Client: My target is a putative acyl-CoA thioester hydrolase: MPGKQHEVNFRFLAQPTDVNFGGKVHGGMVMKWIDQAGYACAVAWSGAYCVTASVSGIQFVKPILIGDMVTVRARLIHTGRSSMHMAVDVLARDLRSDEHRLATSCVMVFVALDAPEGKPTPVPTWQPRDDHERLLQEQAMKLMNLSKEMEQLVDAHVAEGV

My starting design is a 70-residue minibinder: EEIEVSSSGDGLRSLLSILERQLRELDAMEADSEESRRRKRAQRRGLLQLIEWVSRALENGEVEVTIVEN

Backbone model:
């Protein structure tokens, strides 16, 4: 049901096929997990076909090792008219320990479309339910503004470097 | 009410149904240019991978998926 499902969690063991050198999960694999979890959450919220508009603030903080229990958590933290801002976190835990590590975090923006390669379509409005969620929404809005400033800086750099 | 966290089949089956519909819609779309065909292939690949993730969670539990509702 659109407008109800605002968080999706994927939980699995990191497999030998997920790693590259040194028994650590490759960053490209982590980014694939993030995109899939974010998309699933966007579809769950909107019921619509979605596209990724941006990925911001990605931080690879800690490694993920073979055999870790991985949790990929996508949470809706802000909506525009047709856009959905997702906080996506990757947590890792050694099964022999109760220590959870924040391995990777970012904010993603998805846009709902009325058909594949169609036009943006409205999504249900998400409202924060408590002070914690209000803080998350504020952080998403600040990141959106910083991303606009970075686009302007990049555009100026490209113009100069002609 | 509080946040409902569910690994139940209802939420997962609903998500899978939406994704499968999206795949059918994508496959029915005509692609007239090489760029459009390339985008369609990439989108299809992504949908298939996600459908696999959700399907495995429903079948055998190697991937656990939980959905939180208001």
């Amino acid at each position: 049901m659109p407008g109800k499902q605002h968080e999706v969690n994927f939980r699995f063991l990191a497999q030998p096929t997920d790693v590259n050198f040194g028994g650590k999960v490759h960053g490209g694999m982590v980014m694939k997990w993030i995109d899939q979890a974010g998309y699933a959450c966007a579809v769950a919220w909107s019921g619509a076909y979605c596209v990724t508009a941006s990925v911001s603030g990605i931080q690879f903080v800690k490694p993920i090792l073979i055999g870790d229990m991985v949790t990929v958590r996508a949470r809706l933290i802000h909506t525009g008219r047709s856009s959905m801002h997702m906080a996506v976190d990757v947590l890792a835990r050694d099964l022999r320990s109760d220590e959870h590590r924040l391995a990777t975090s970012c904010v993603m923006v998805f846009v709902a479309l009325d058909a594949p390669e169609g036009k943006p379509t409205p999504v249900p409005t998400w409202q924060p339910r408590d002070d914690h969620e209000r803080l998350l929404q504020e952080q998403a809005m600040k990141l959106m503004n910083l991303s606009k400033e970075m686009e302007q800086l990049v555009d100026a750099h490209v113009a100069e470097g002609v | 009410e509080e946040i409902e966290v569910s690994s139940s089949g209802d939420g997962l089956r609903s998500l899978l149904s939406i994704l499968e519909r999206q795949l059918r819609e994508l496959d029915a779309m005509e692609a007239d240019s090489e760029e459009s065909r390339r985008r369609k292939r990439a989108q299809r690949r992504g949908l298939l991978q996600l459908i696999e993730w959700v399907s495995r969670a429903l079948e055998n539990g190697e991937v656990e998926v939980t959905i939180v509702e208001n």

Where do they meet?

Consultant: A binder strand pairs with the target's backbone between Lys4 and Arg11. Two binder helices cover the target's Phe10, Phe12, Gln36, Tyr39, Ala40 and Val43, reaching its loops at Tyr49 and Pro116. All structures and binding effects here are computed predictions, not laboratory measurements. Each step alters the best design so far, the template.

Client: Step one makes Leu26Val in the binder's first helix and Ala42Tyr in its second. Leu26 rests on target Pro116, while Ala42 has no regular partner. What happens?

Consultant: The pair is predicted to be deleterious and is dropped. The binder cannot be placed reliably, so no contacts explain it. Valine's branched side chain may suit the helix poorly, but either change could be responsible.

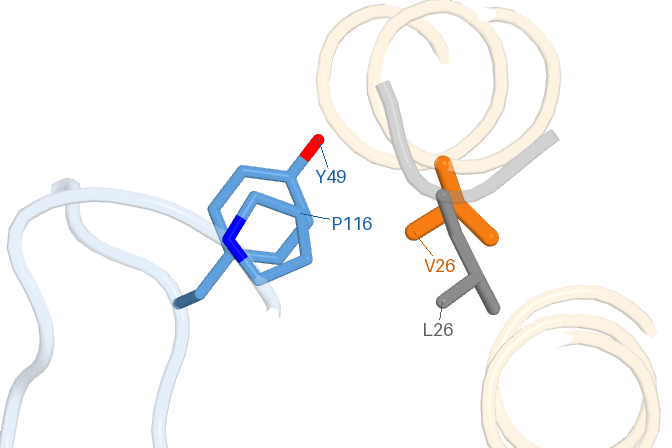
Leu26Val near target Tyr49 and Pro116, with the old side chain gray, the new one orange and target residues blue. These views use one predicted model apiece and draw its polar contacts as dashes; the discussion ignores those that don't recur across predictions.

Client: What about Leu50Phe, Glu62Asp and Glu69Asp? Helical Leu50 sits among target Phe10, Gln36, Tyr39 and Ala40, loop residue Glu62 grazes target Arg11 and Phe12, and strand residue Glu69 hydrogen-bonds to target Gln5.

Consultant: They are expected to reduce affinity, so the template stays. The binding arrangement is uncertain, though phenylalanine may be too bulky for that enclosed spot.

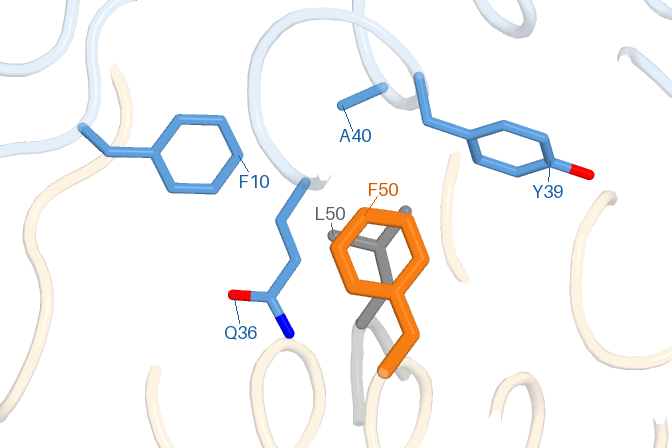
Leu50Phe with target Phe10, Gln36, Tyr39 and Ala40.

Client: And Gln22Met, Ala42Tyr and Gly61Pro? In the first helix, Gln22 hydrogen-bonds to target Tyr39 and the Ala48 backbone. Ala42 and loop residue Gly61 lack lasting contacts.

Consultant: This step is predicted to be beneficial, and all three changes enter the template. Met22 lies against target Val43 and Tyr49, while Tyr42 meets target Val51 and hydrogen-bonds to Thr52. Pro61 finds no partner, and binder Leu15, Ile18 and Leu19 leave target Val43. The new nonpolar contacts plausibly outweigh that loss, although no single change can be credited.

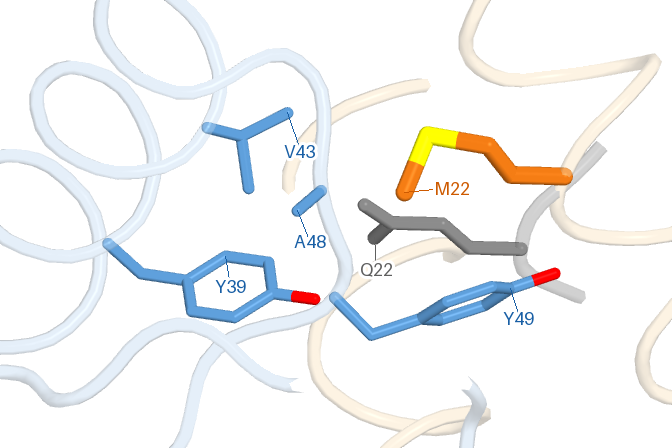
Gln22Met with target Tyr39, Val43, Ala48 and Tyr49.

Client: How about Ile3Tyr, Val68Ser and Glu69Gln? Loop residue Ile3 touches target Arg129. Val68 pairs with the target's His6 and Glu7 backbone and leans on Glu7, and Glu69 bonds to target Gln5 and His6.

Consultant: They are predicted to be strongly deleterious and are discarded. No dependable placement emerges. Serine favors strands less than valine does, which might weaken the pairing.

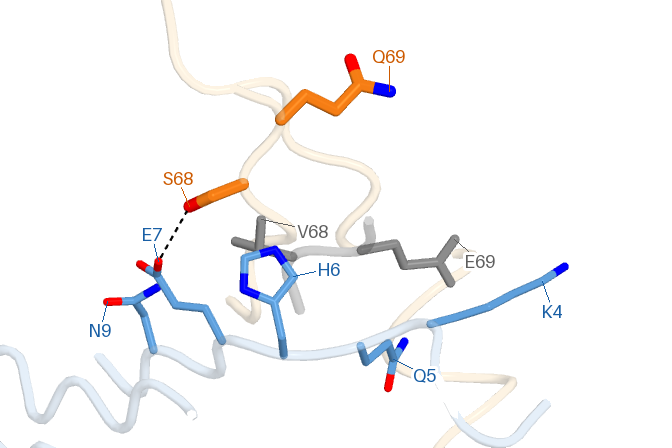
Val68Ser and Glu69Gln with target Lys4, Gln5, His6, Glu7 and Asn9.

Client: Suppose Val68Thr, at that same contact with target Glu7, comes with Glu25Asp, where helical Glu25 only brushes target Tyr49?

Consultant: That is expected to reduce affinity greatly, so the template stands. Asp25 still brushes Tyr49. Thr68 keeps the backbone bonds but stops resting on Glu7, suggesting that valine's nonpolar surface matters. Aspartate may also destabilize the helix.

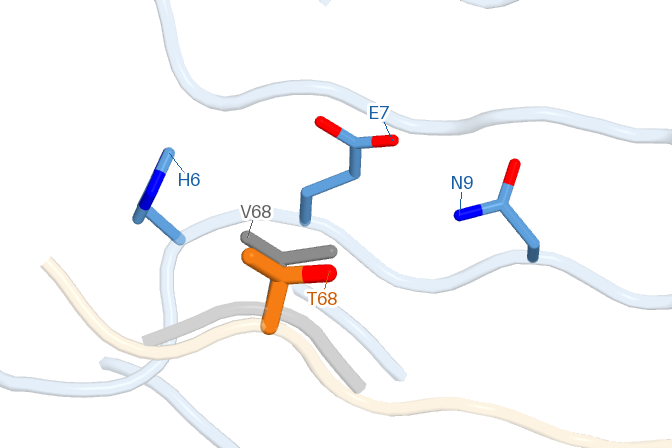
Val68Thr with target His6, Glu7 and Asn9.

Client: What of Leu50Asn and Asn70Tyr? Leu50 now sits on target Ala40, and terminal Asn70 bonds to the target's backbone at Gly3 and Lys4.

Consultant: The prediction is strongly deleterious, and neither is kept. Tyr70 spreads over target Lys4, His6, Trp45, Trp126 and Arg129, but Asn50 hardly engages anything. Extra contact at the tail probably cannot offset losing a central hydrophobic residue.

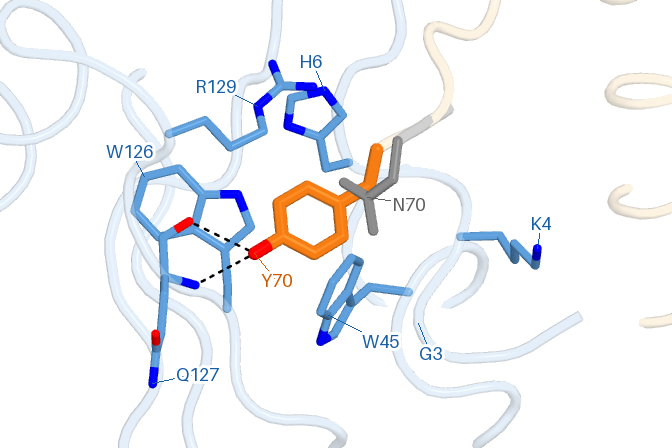
Asn70Tyr with target Gly3, Lys4, His6, Trp45, Trp126, Gln127 and Arg129.

Client: And Val65Asp with Asn70Val? Strand residue Val65 touches target Phe10, and Asn70 has those same backbone bonds.

Consultant: A large reduction in affinity is expected, and the template stays. The model cannot settle on a placement, perhaps because aspartate puts a charge against the Phe10 ring.

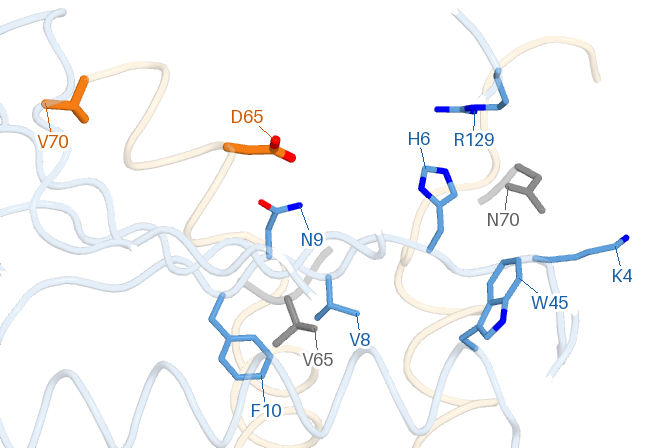
Asn70Val and Val65Asp, overlaid on the template's pose, with target Lys4, His6, Val8, Asn9, Phe10, Trp45 and Arg129.

Client: What do Leu26Ala and Tyr42Gly do? Leu26 contacts target Pro116, and Tyr42 engages target Val51 and Thr52.

Consultant: They are predicted to be deleterious and are left out. Ala26 still reaches Pro116, but Gly42 holds nothing steadily. Losing the ring and its hydrogen bonds is a likely cost, as is glycine's flexibility in a helix.

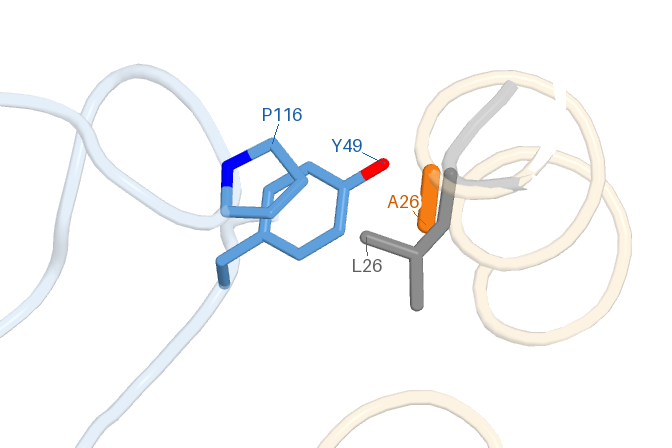
Leu26Ala with target Tyr49 and Pro116.

Client: How do Ile3Leu, Gln43Arg and Leu47Ser fare? Ile3 touches target Arg129. In the second helix, Gln43 lies on target Tyr49 and bonds to Tyr39 and the Cys50 backbone, while Leu47 skims both tyrosines.

Consultant: They are expected to reduce affinity sharply, so none is retained. Arg43 trades those partners for target Pro116, Leu3 loses Arg129, and Ser47 skims only Tyr39. Uncovering target Tyr49 may be part of the cost.

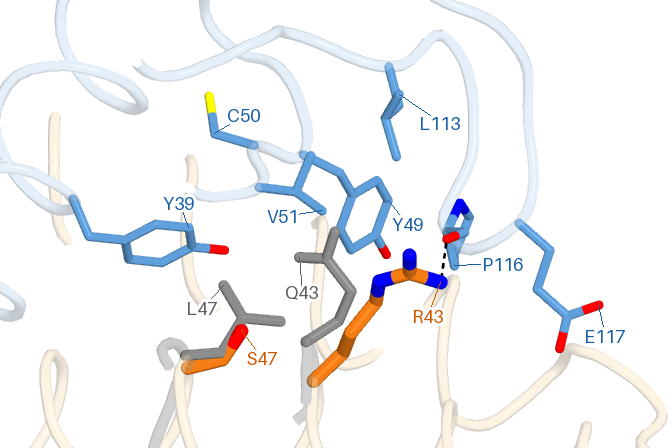
Gln43Arg and Leu47Ser with target Tyr39, Tyr49, Cys50, Val51, Leu113, Pro116 and Glu117.

Client: And Leu15Phe with Gln43His? Leu15, in the first helix, has no steady partner, and Gln43 still meets target Tyr39, Tyr49 and Cys50.

Consultant: This pair is expected to enhance affinity greatly and joins the template. Phe15 reaches target Ala44. His43 rests against target Tyr49 and Pro116 and hydrogen-bonds to the Pro116 backbone. Its compact polar ring seems to bridge the two loops while phenylalanine adds nonpolar contact, but their contributions cannot be separated.

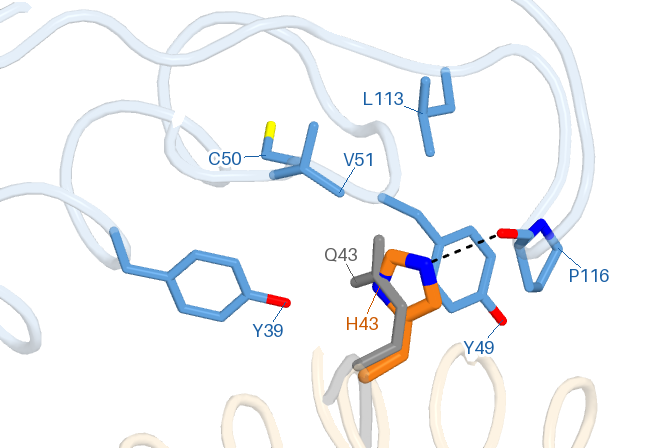
Gln43His with target Tyr39, Tyr49, Cys50, Val51, Leu113 and Pro116.

Client: What about Met22Tyr and His43Ile? Met22 covers target Val43, Ala48 and Tyr49, and His43 forms that bridge.

Consultant: The step is predicted to be deleterious, leaving the template unchanged. Tyr22 gains target Gly47 but leaves Val43. Ile43 touches target Tyr49, Val51 and Pro116 without the hydrogen bond. Either loss could matter.

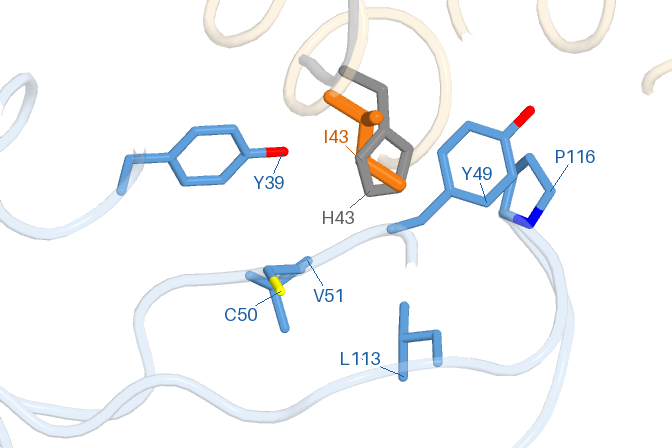
His43Ile with target Tyr39, Tyr49, Cys50, Val51, Leu113 and Pro116.

Client: And Tyr42Pro with Glu69Ile? Tyr42 holds target Val51 and Thr52, while Glu69 touches target Lys4 and bonds to Gln5.

Consultant: These are predicted to be highly deleterious and are dropped. Pro42 loses both partners, and Ile69 lies on target Gln5 and Val8. The binder shifts, breaking its Glu64 salt bridge and backbone bond to target Arg11. Proline probably distorts the second helix.

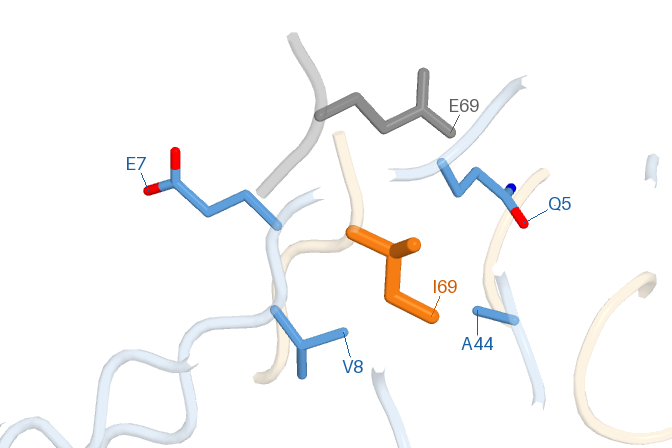
Glu69Ile, with the template overlaid on the new pose, beside target Gln5, Glu7, Val8 and Ala44.

Client: What follows from Phe15Pro, Leu50Glu and Ile67Pro? Phe15 touches target Ala44, Leu50 target Tyr39 and Ala40, and Ile67 target Gln5 and Val8.

Consultant: They are expected to reduce affinity severely, so the template holds. No trustworthy complex results. Prolines can disrupt both helix and strand, and glutamate likely buries a charge.

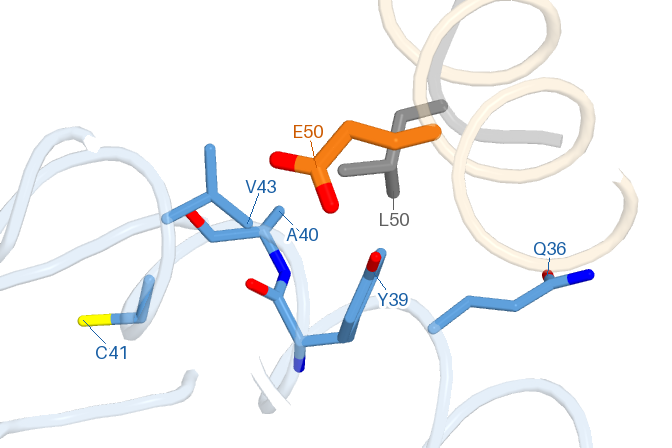
Leu50Glu, overlaid on the template's pose, with target Gln36, Tyr39, Ala40, Cys41 and Val43.

Client: How about Ile18Leu, Gly46His and Glu69Asp? In the helices, Ile18 has no steady partner and Gly46 grazes target Tyr39. Glu69 meets target Lys4 and Gln5.

Consultant: The predicted effect is neutral, and the template stays. Leu18 grazes target Val43 and Gly47, and His46 bonds to target Asp35 and rests on Tyr39. Asp69 exchanges its partners for a backbone bond to target His6. Gains and losses may cancel.

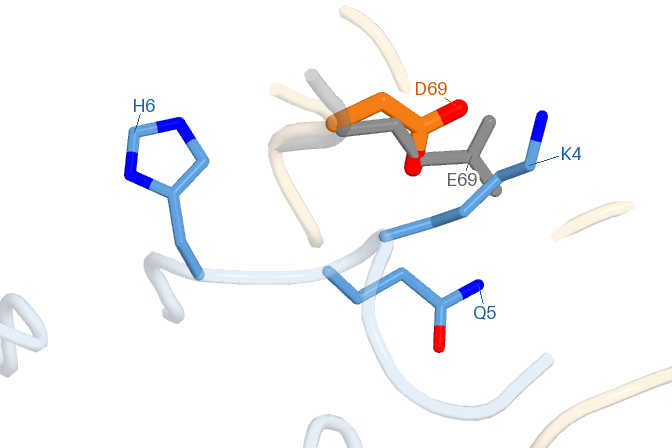
Glu69Asp with target Lys4, Gln5 and His6.

Client: What if Glu69Asp, beside target Lys4 and Gln5, accompanies Ile67Leu, where Ile67 touches target Gln5 and Val8?

Consultant: That is predicted to be neutral and is not adopted. Both positions keep those partners, probably because their chemistry changes little.

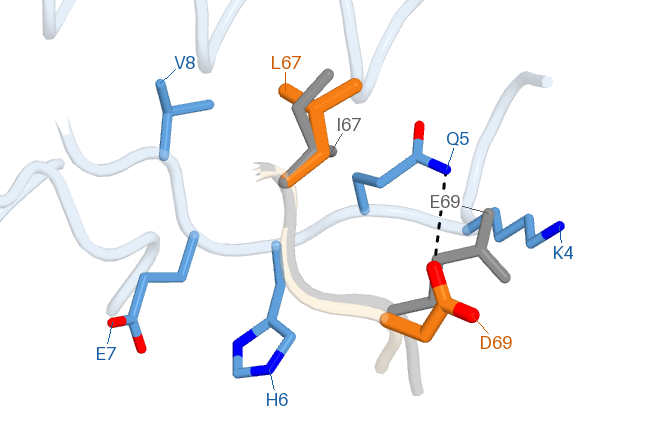
Glu69Asp and Ile67Leu with target Lys4, Gln5, His6, Glu7 and Val8.

Client: And Glu62Asp with Glu69Asp? Glu62 skims target Arg11 and Phe12, and Glu69 still meets target Lys4 and Gln5.

Consultant: Affinity is expected to stay about level, so the template remains. Both aspartates make only glancing contacts. Their tolerance points to Leu50Phe as the problem in step two, although the template differed then.

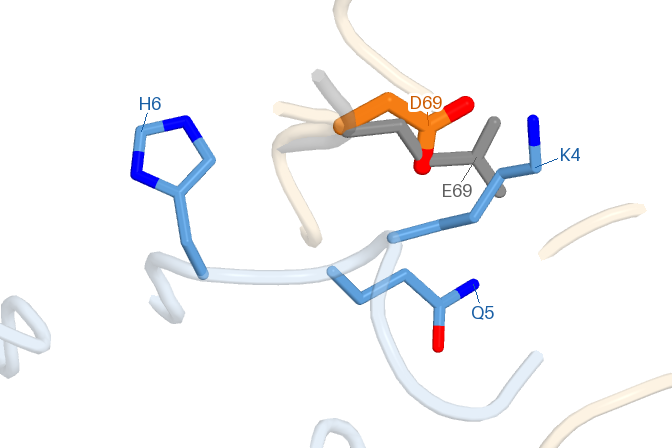
Glu69Asp beside target Lys4, Gln5 and His6.

Client: What about Glu30Pro and Arg39Leu? Loop residue Glu30 brushes target Glu117, while helical Arg39 lies against it and bonds to the target's Pro116 backbone.

Consultant: They are predicted to be neutral and are not carried forward. Pro30 still brushes Glu117 and Leu39 still lies against it, so the lost hydrogen bond appears dispensable.

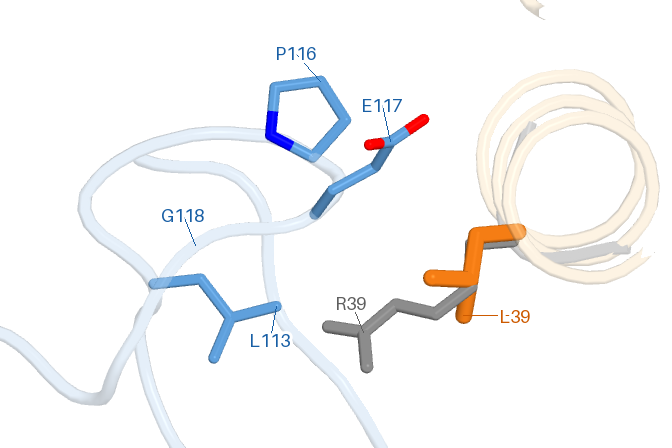
Arg39Leu with target Leu113, Pro116, Glu117 and Gly118.

Client: Which design comes out best?

Consultant: The template from step ten, carrying Leu15Phe, Gln22Met, Ala42Tyr, Gln43His and Gly61Pro. Its interface is modelled confidently, and together these changes are expected to enhance affinity greatly over the start: EEIEVSSSGDGLRSFLSILERMLRELDAMEADSEESRRRKRYHRRGLLQLIEWVSRALENPEVEVTIVEN

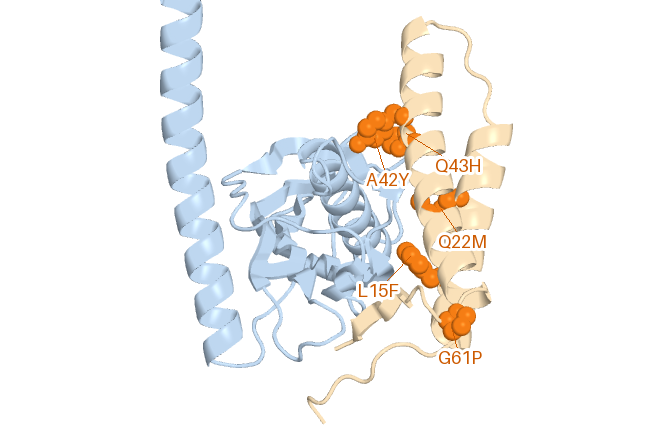
The final complex, target pale blue and binder pale orange, with side chains that differ from the start as orange spheres.

Client: So what does this target want from a binder?

Consultant: The predictions favor a hydrophobic center, with binder Leu50 on target Tyr39 and Ala40, and binder Trp53 and Val65 on target Phe10. Alongside it, they favor backbone pairing from binder Glu64 to Asn70, with a salt bridge to target Arg11 and nonpolar valine at position 68.

On the helices, they favor nonpolar Phe15 and Met22 against target Ala44 and Val43, plus rings that can hydrogen-bond: Tyr42 at target Val51 and Thr52, and His43 between target Tyr49 and Pro116. Binder positions 62, 67 and 69 tolerate conservative changes.

They disfavor polar, charged or bulkier replacements for Leu50, a charge at 65, small polar residues at 68, and prolines within the helices or strand. Because the changes come in groups, each preference remains an inference.